A lone tyrosine sits among the lysines and arginines of this site on heat shock protein Hsp15 from Maricaulaceae, beside a helix bearing nonpolar side chains.

Target sequence: MSEPAEAQRIDLWLWHARFYKTRSLATAIVAKGRIRVTSNGLTRRISKPATLVRAGDTLTLLRNGSIVCLTILALAERRGTATQAQALYQLPDEAQPDASPAQGSRSDDRVSTR

Starting minibinder, 77 residues: SPMSVDEVISKILSRIPDKYSDPILDALLKAFEEIPEDELGRRVYFEAAIEKIEDPDARRMFKAIFDAILEEEEEEQ

This is the structural model for those sequences.
């Protein structure tokens, strides 16, 4: 028997993950219905800041004018550094498996200098 | 001691008429996206947020509430 699945209030998680500057702001954003949660393939717009989320849930939200879809990877006990916050989630379509510089790209479609 | 940014935001949101809550939330979000978190002073953040509010009535209301909150803070010291 695995341990019970850990869960965290969505407003608290959003603040820990540094999507919003303060906890009160995260609470207000959720209360205004600006967040969608996908669990088990079912997407719901939520309005209760106390809604519980777990690793594996997907969130859809608006950030800097763009729709962001992310998957929760972990819960945090506190708001840590920006690097620690980025480890709490994954962007499925924009995940970069290799952090090495794109040095030596060989797409050689011949840049014409003439 | 001075209130945290969070305490100030909470007080603002509790006093703002509902009709202005969306433009004010949008402004607070925009200011956060533009100012690095590790360099954010309280005054800098709220001044940037005020500047993001396009509706002049909402902007004046936000500023009046913010100024009142700071004045109340000073009176407690």
């Amino acid at each position: 028997m695995s341990e019970p699945a850990e869960a965290q209030r969505i407003d608290l998680w959003l603040w820990h993950a540094r999507f919003y500057k303060t906890r009160s702001l995260a609470t207000a954003i959720v209360a205004k219905g600006r967040i969608r949660v996908t669990s088990n393939g079912l997407t719901r717009r939520i309005s209760k800041p106390a809604t519980l989320v777990r690793a594996g849930d997907t969130l859809t939200l608006l950030r800097n004018g763009s729709i962001v879809c992310l998957t929760i990877l972990a819960l945090a006990e506190r708001r840590g550094t920006a690097t620690q916050a980025q480890a709490l989630y994954q962007l499925p379509d924009e995940a970069q498996p290799d952090a090495s510089p794109a040095q030596g790209s060989r797409s050689d479609d011949r840049v014409s200098t003439r | 001691s001075p209130m945290s940014v969070d305490e100030v935001i909470s007080k603002i949101l509790s006093r703002i008429p509902d009709k202005y809550s969306d433009p004010i939330l949008d402004a607070l979000l925009k200011a956060f996206e533009e100012i690095p978190e590790d360099e954010l002073g309280r005054r800098v953040y709220f001044e940037a947020a005020i500047e993001k509010i396009e509706d002049p009535d909402a902007r004046r209301m936000f500023k009046a509430i913010f100024d009142a909150i700071l004045e109340e803070e000073e009176e407690e010291q």

Nothing here is measured: structures and binding outcomes alike are computational predictions. Every mutation is in the binder, and each variant is compared with the template, the best design so far.

## Variant 1

Could valine 5 to leucine, aspartate 6 to serine and leucine 25 to histidine tighten the binder's hold?

Prediction: No, a far looser hold is expected.

In the template, Val5 rests against target Lys21 and Thr22, Asp6 hydrogen-bonds to target Thr22 and Ser24, and Leu25 lies against target Ala28, Ile29 and Lys32. The variant cannot be placed reliably. Polar histidine may suit that largely nonpolar patch poorly, though any of the mutations could contribute.

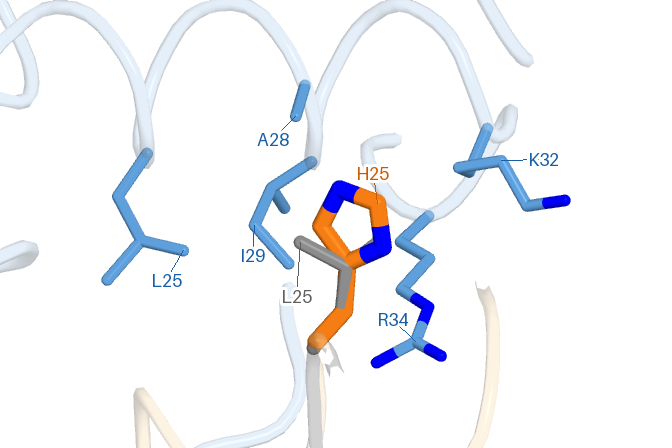
Leucine 25 to histidine on the template's pose, old side chain gray and new orange, with target Ala28, Ile29 and Lys32 in blue. Each close-up shows one of several predicted models, with close polar atoms joined by dashes; a bond that most other predictions lack is treated as absent in the text.

## Variant 2

With leucine 28 to phenylalanine, glutamate 33 to histidine and leucine 40 to phenylalanine, does the binder hold on as well as before?

Prediction: No, it is modelled to hold far less well.

Binder Leu28 originally meets target Leu25, Glu33 hydrogen-bonds to the backbone of target Asn64, and Leu40 grazes target Lys21. Bulky rings may fit badly here, but no dependable pose emerges to confirm that.

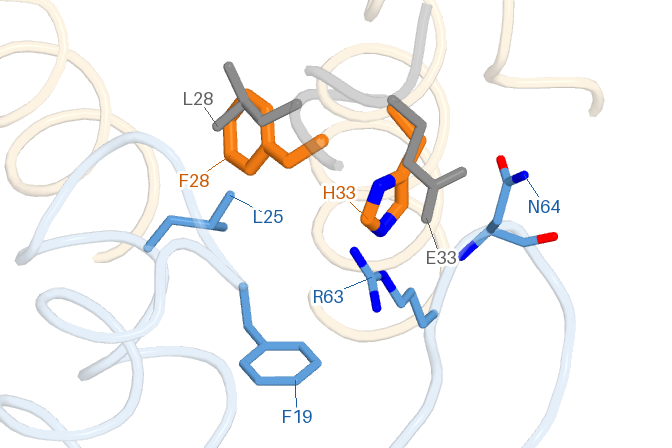
Glutamate 33 to histidine and leucine 28 to phenylalanine, with target Leu25, Arg63 and Asn64.

## Variant 3

Do serine 10 to aspartate, aspartate 22 to glycine and glutamate 37 to aspartate hurt or help?

Prediction: They badly hurt computed binding.

The template's Ser10 brushes target Ser24, while salt bridges join Asp22 to target Lys32 and Arg34, and Glu37 to target Arg18 and Arg79. The variant removes one bridging acid and shortens the other, but without a trustworthy pose the cause stays open.

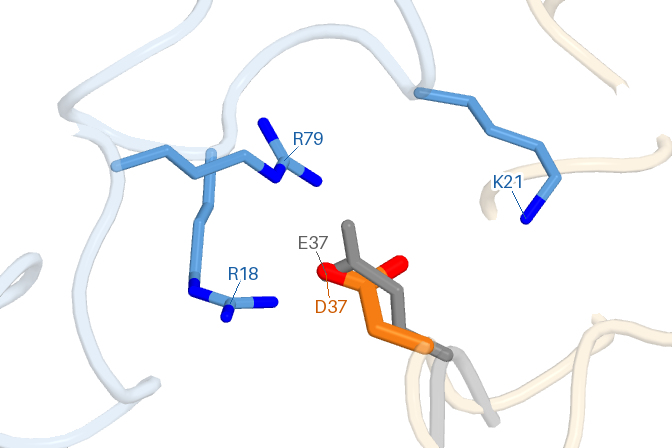
Glutamate 37 to aspartate on the template's pose, with target Arg18, Lys21 and Arg79.

## Variant 4

Do aspartate 22 to glycine, leucine 29 to valine and tyrosine 45 to histidine weaken binding?

Prediction: No, they greatly strengthen modelled binding.

Gly22 gives up the aspartate's salt bridges, and His45 lacks the tyrosine's contact with target Lys21. Val29 still touches target Tyr20, Leu25 and Ile29. The binder shifts: its Val5 and Leu28 lose their contacts, while its Ile35 backbone gains a hydrogen bond to target Lys21. The smaller valine may allow better seating, although no mutation is tested alone. This variant becomes the template.

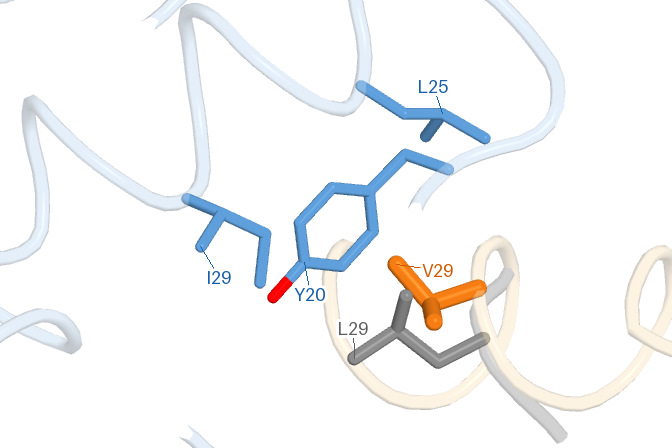
Leucine 29 to valine, with the old binder overlaid on the new pose, beside target Tyr20, Leu25 and Ile29.

## Variant 5

What consequence do isoleucine 9 to leucine, leucine 70 to phenylalanine and glutamate 73 to alanine have?

Prediction: Binding is expected to become much weaker.

Binder position 9 trades target Leu25 for Thr22, and binder Asp6 loses its hydrogen bond to that threonine. Positions 70 and 73 make no lasting target contact, so leucine's different branching may be displacing the first helix.

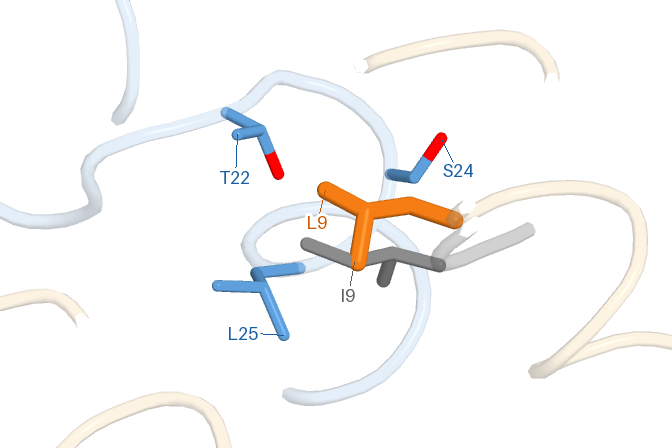
Isoleucine 9 to leucine, with target Thr22, Ser24 and Leu25.

## Variant 6

Do proline 2 to glutamate, leucine 40 to aspartate and glutamate 73 to lysine weaken or strengthen the grip?

Prediction: They weaken the computed grip.

Binder Leu40 leans on target Lys21; Asp40 does not, and the binder's Ile35 backbone also loses that lysine. Positions 2 and 73 stay off the interface. Despite lysine's charge, its hydrocarbon stem may prefer a nonpolar neighbour here.

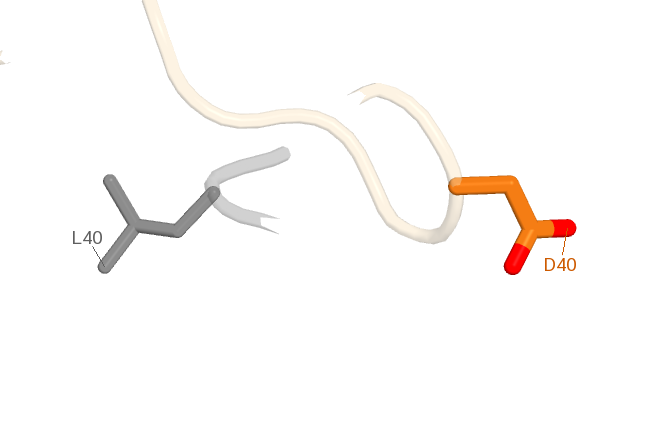
Leucine 40 to aspartate, with the old binder overlaid on the new pose and no target residue near enough to draw.

## Variant 7

Could methionine 3 to tryptophan, valine 8 to glutamate and phenylalanine 46 to leucine give a tighter hold?

Prediction: No, the modelled hold is far looser.

None of these positions steadily touches the target, before or after. The pose shifts, separating binder Leu25 from target Lys32 while adding contacts with target Arg23 and Leu25. The contacts do not explain so large a loss; disturbed packing within the binder is one possibility.

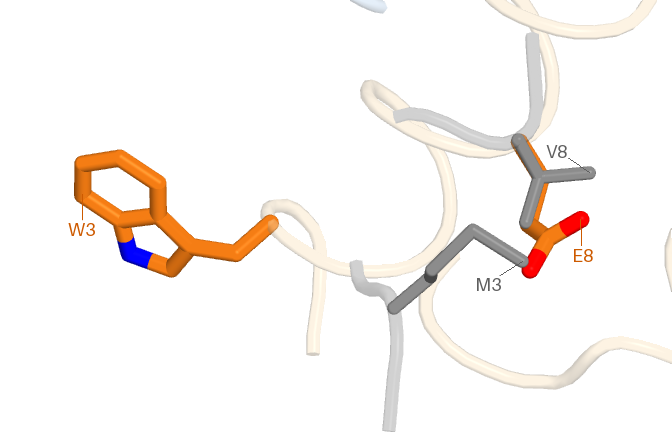
Methionine 3 to tryptophan and valine 8 to glutamate, with the old binder overlaid on the new pose and no target residue in range.

## Variant 8

With leucine 25 to phenylalanine, isoleucine 35 to leucine and glutamate 37 to leucine, does the binder hold on equally well?

Prediction: No, it is expected to hold much less well.

No convincing pose is found. Binder Leu37 cannot form salt bridges with target Arg18 and Arg79, and Phe25 may crowd target Ala28 and Ile29. Position 35 bonds through its backbone, so that mutation is harder to interpret.

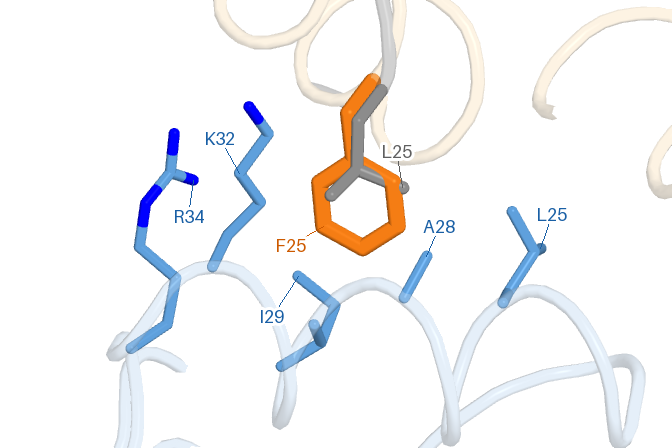
Leucine 25 to phenylalanine on the template's pose, with target Ala28, Ile29 and Lys32.

## Variant 9

Do aspartate 6 to histidine, valine 8 to tyrosine and valine 29 to tryptophan help or hurt?

Prediction: They severely hurt modelled binding.

The template's Asp6 hydrogen-bonds with target Thr22 and Ser24 near the start of a helix, where exposed backbone amides welcome an acid. Histidine probably substitutes poorly, and tryptophan may overfill Val29's place against target Tyr20. Binder Val8 has no steady contact to lose. The variant's placement is uncertain.

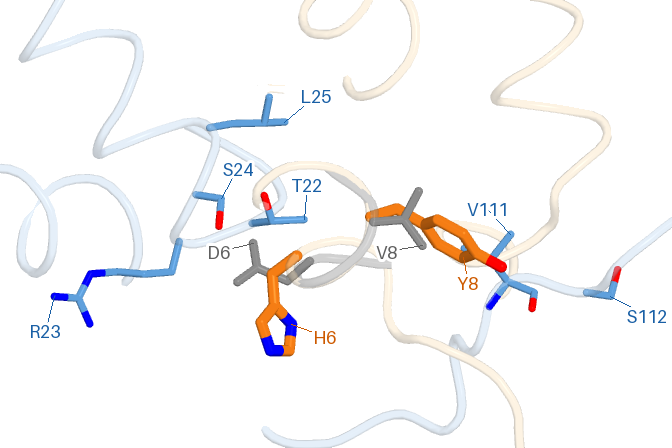
Aspartate 6 to histidine and valine 8 to tyrosine on the template's pose, with target Thr22, Arg23 and Ser24.

## Variant 10

Do leucine 13 to lysine, valine 29 to alanine and arginine 43 to lysine weaken binding?

Prediction: Yes, computed binding weakens.

Binder Ala29 keeps target Tyr20 but loses target Leu25 and Ile29, suggesting that alanine is too small. Binder Asp6 also loses part of its hydrogen bonding. New contacts, including those of Lys13 with target Ala28 and Lys32, apparently fail to compensate. Position 43 remains out of contact.

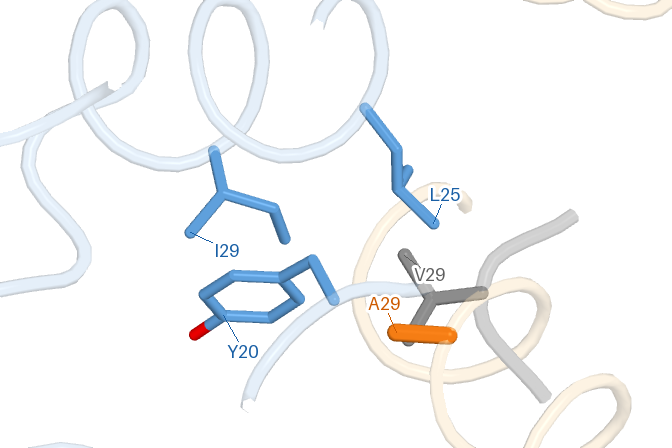
Valine 29 to alanine, with target Tyr20, Leu25 and Ile29.

## Variant 11

What follows from aspartate 26 to glutamate, glutamate 33 to aspartate and glycine 41 to aspartate?

Prediction: Modelled binding becomes far weaker.

Binder position 26 loses its salt bridge to target Arg34, position 33 loses its hydrogen bond to target Asn64, and Asp41 finds no partner. Both acid swaps preserve charge, so side-chain length seems to matter.

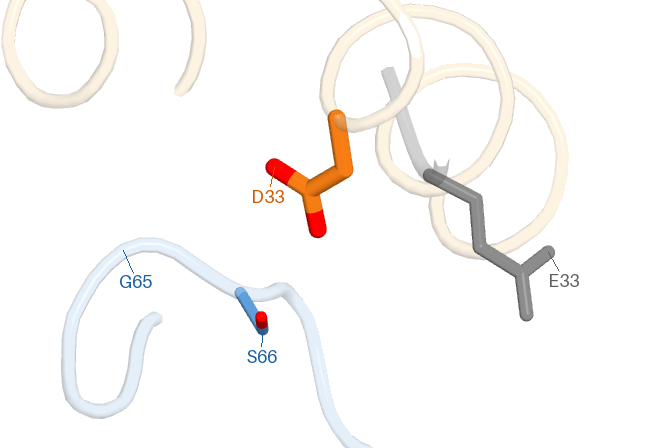
Glutamate 33 to aspartate, with the old binder overlaid on the new pose, near target Gly65 and Ser66.

## Variant 12

Do glutamate 37 to aspartate, glutamate 54 to lysine and leucine 70 to glutamate strengthen or weaken the grip?

Prediction: Neither, the expected grip is essentially unchanged.

Binder Asp37 retains the salt bridge to target Arg18 and exchanges target Arg79 for Lys21, plausibly an even trade. Positions 54 and 70 stay clear of the target. The template is kept.

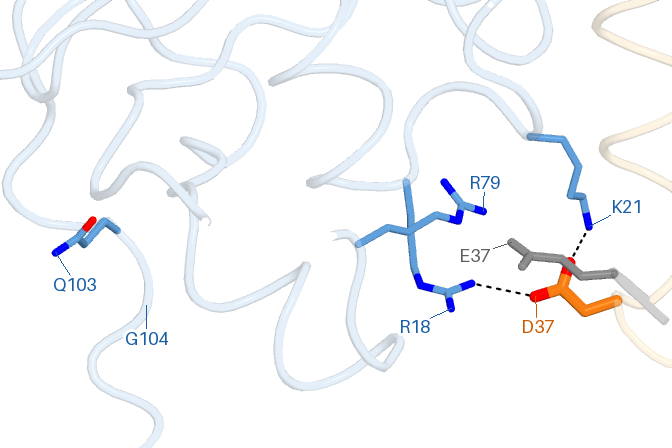
Glutamate 37 to aspartate, with target Arg18, Lys21 and Arg79.

## Variant 13

Could valine 29 to isoleucine, glutamate 37 to tyrosine and glycine 41 to tyrosine tighten the hold?

Prediction: No, the computed hold is much looser.

Binder Tyr37 removes the charge facing target Arg18 and Arg79, Ile29 adds bulk against the nonpolar patch, and Tyr41 may constrain a loop. With no reliable pose, these effects remain conjecture.

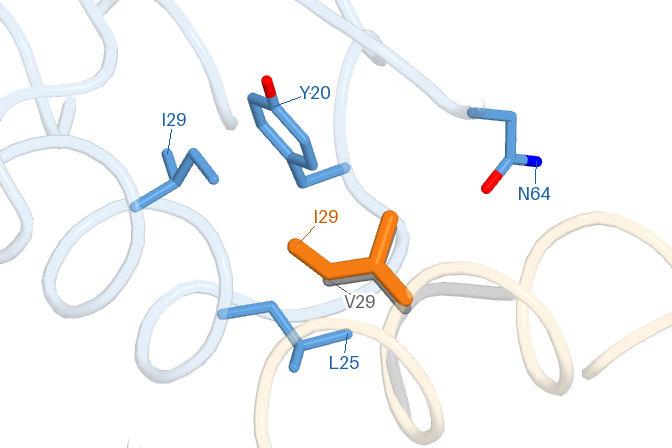
Valine 29 to isoleucine, with target Tyr20, Leu25 and Ile29.

## Variant 14

After aspartate 6 to histidine, phenylalanine 32 to leucine and leucine 40 to valine, does the binder still hold as well?

Prediction: No, its modelled hold is far poorer.

The variant has no well-defined placement. It replaces the acid bonded to target Thr22 and Ser24 and shrinks side chains resting on target Lys21. Both His6 variants fare badly, which implicates that mutation without isolating it.

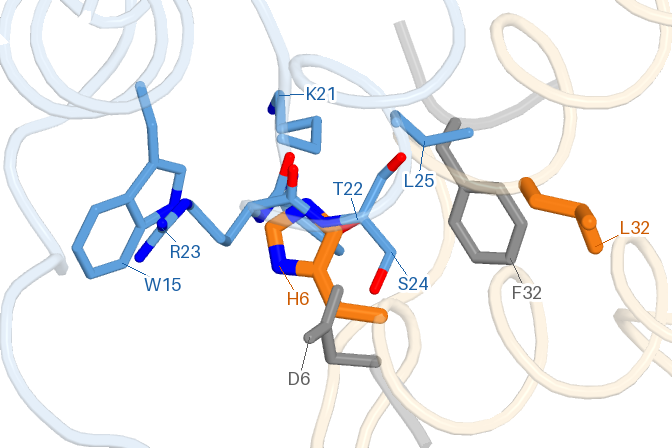
Aspartate 6 to histidine and phenylalanine 32 to leucine on the template's pose, with target Lys21, Thr22 and Ser24.

## Variant 15

Do isoleucine 9 to valine, aspartate 18 to glutamate and glutamate 37 to aspartate hurt or help?

Prediction: They help computed binding.

Binder Glu18 forms a salt bridge with target Lys32, which the shorter aspartate only grazes. Val9 touches target Ser24 as well as Leu25, and Asp37 keeps target Arg18 but loses Arg79. As the binder shifts, its Leu28 and Phe32 meet target Leu25, and its Pro36 backbone hydrogen-bonds to target Lys21. Longer reach and closer packing may share the credit. This variant becomes the template.

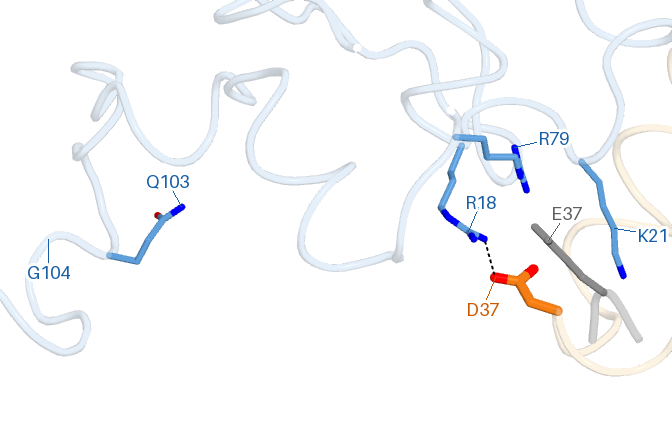
Glutamate 37 to aspartate, shown with target Arg18, Lys21 and Arg79.

## Variant 16

Do valine 9 to isoleucine, glutamate 18 to lysine and histidine 45 to tyrosine weaken binding?

Prediction: Yes, a large weakening is expected.

Binder Lys18 probably repels target Lys32. In the current template, His45 hydrogen-bonds to target Lys21 and Val9 fits against target Ser24 and Leu25, so restoring the larger residues may disrupt that arrangement. No credible pose is available to check.

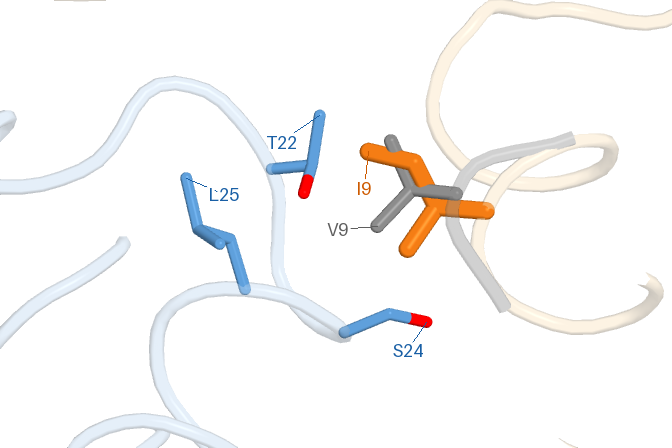
Valine 9 to isoleucine, with target Thr22, Ser24 and Leu25.

## What the target wants

Variant 15 is the best design, predicted to bind far better than the start. It carries its own mutations and those of variant 4.

Final sequence: SPMSVDEVVSKILSRIPEKYSGPILDALVKAFEEIPDDELGRRVHFEAAIEKIEDPDARRMFKAIFDAILEEEEEEQ

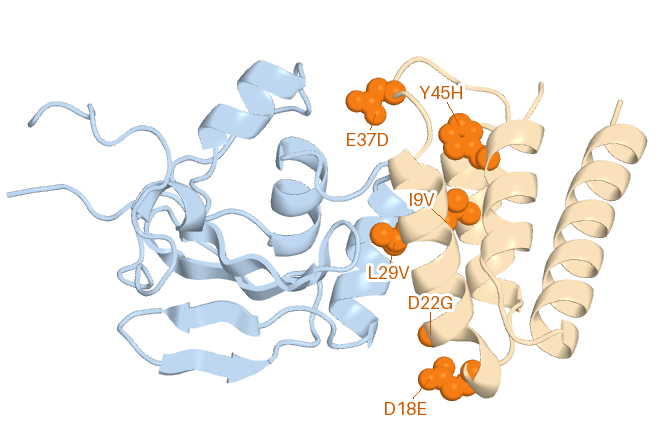
The final complex, target pale blue and binder pale orange, with side chains that differ from the start as orange spheres.

The predictions favor a nonpolar centre, with binder Val9, Leu25, Leu28, Val29 and Phe32 covering target Tyr20, Leu25, Ala28 and Ile29. Around it they favor acids of suitable reach: binder Asp6 for target Thr22 and Ser24, Glu18 for target Lys32, Asp26 for target Arg34, Glu33 for target Asn64, and either acid at 37 for target Arg18. Target Lys21 is met by binder His45 and the backbone at 35 and 36.

They disfavor rings at binder position 25, alanine or tryptophan at 29, loss of the acids at 6, 18 or 37, swapped acid lengths at 26 and 33, and aspartate at 40. Because the mutations always come in groups, each preference remains an inference.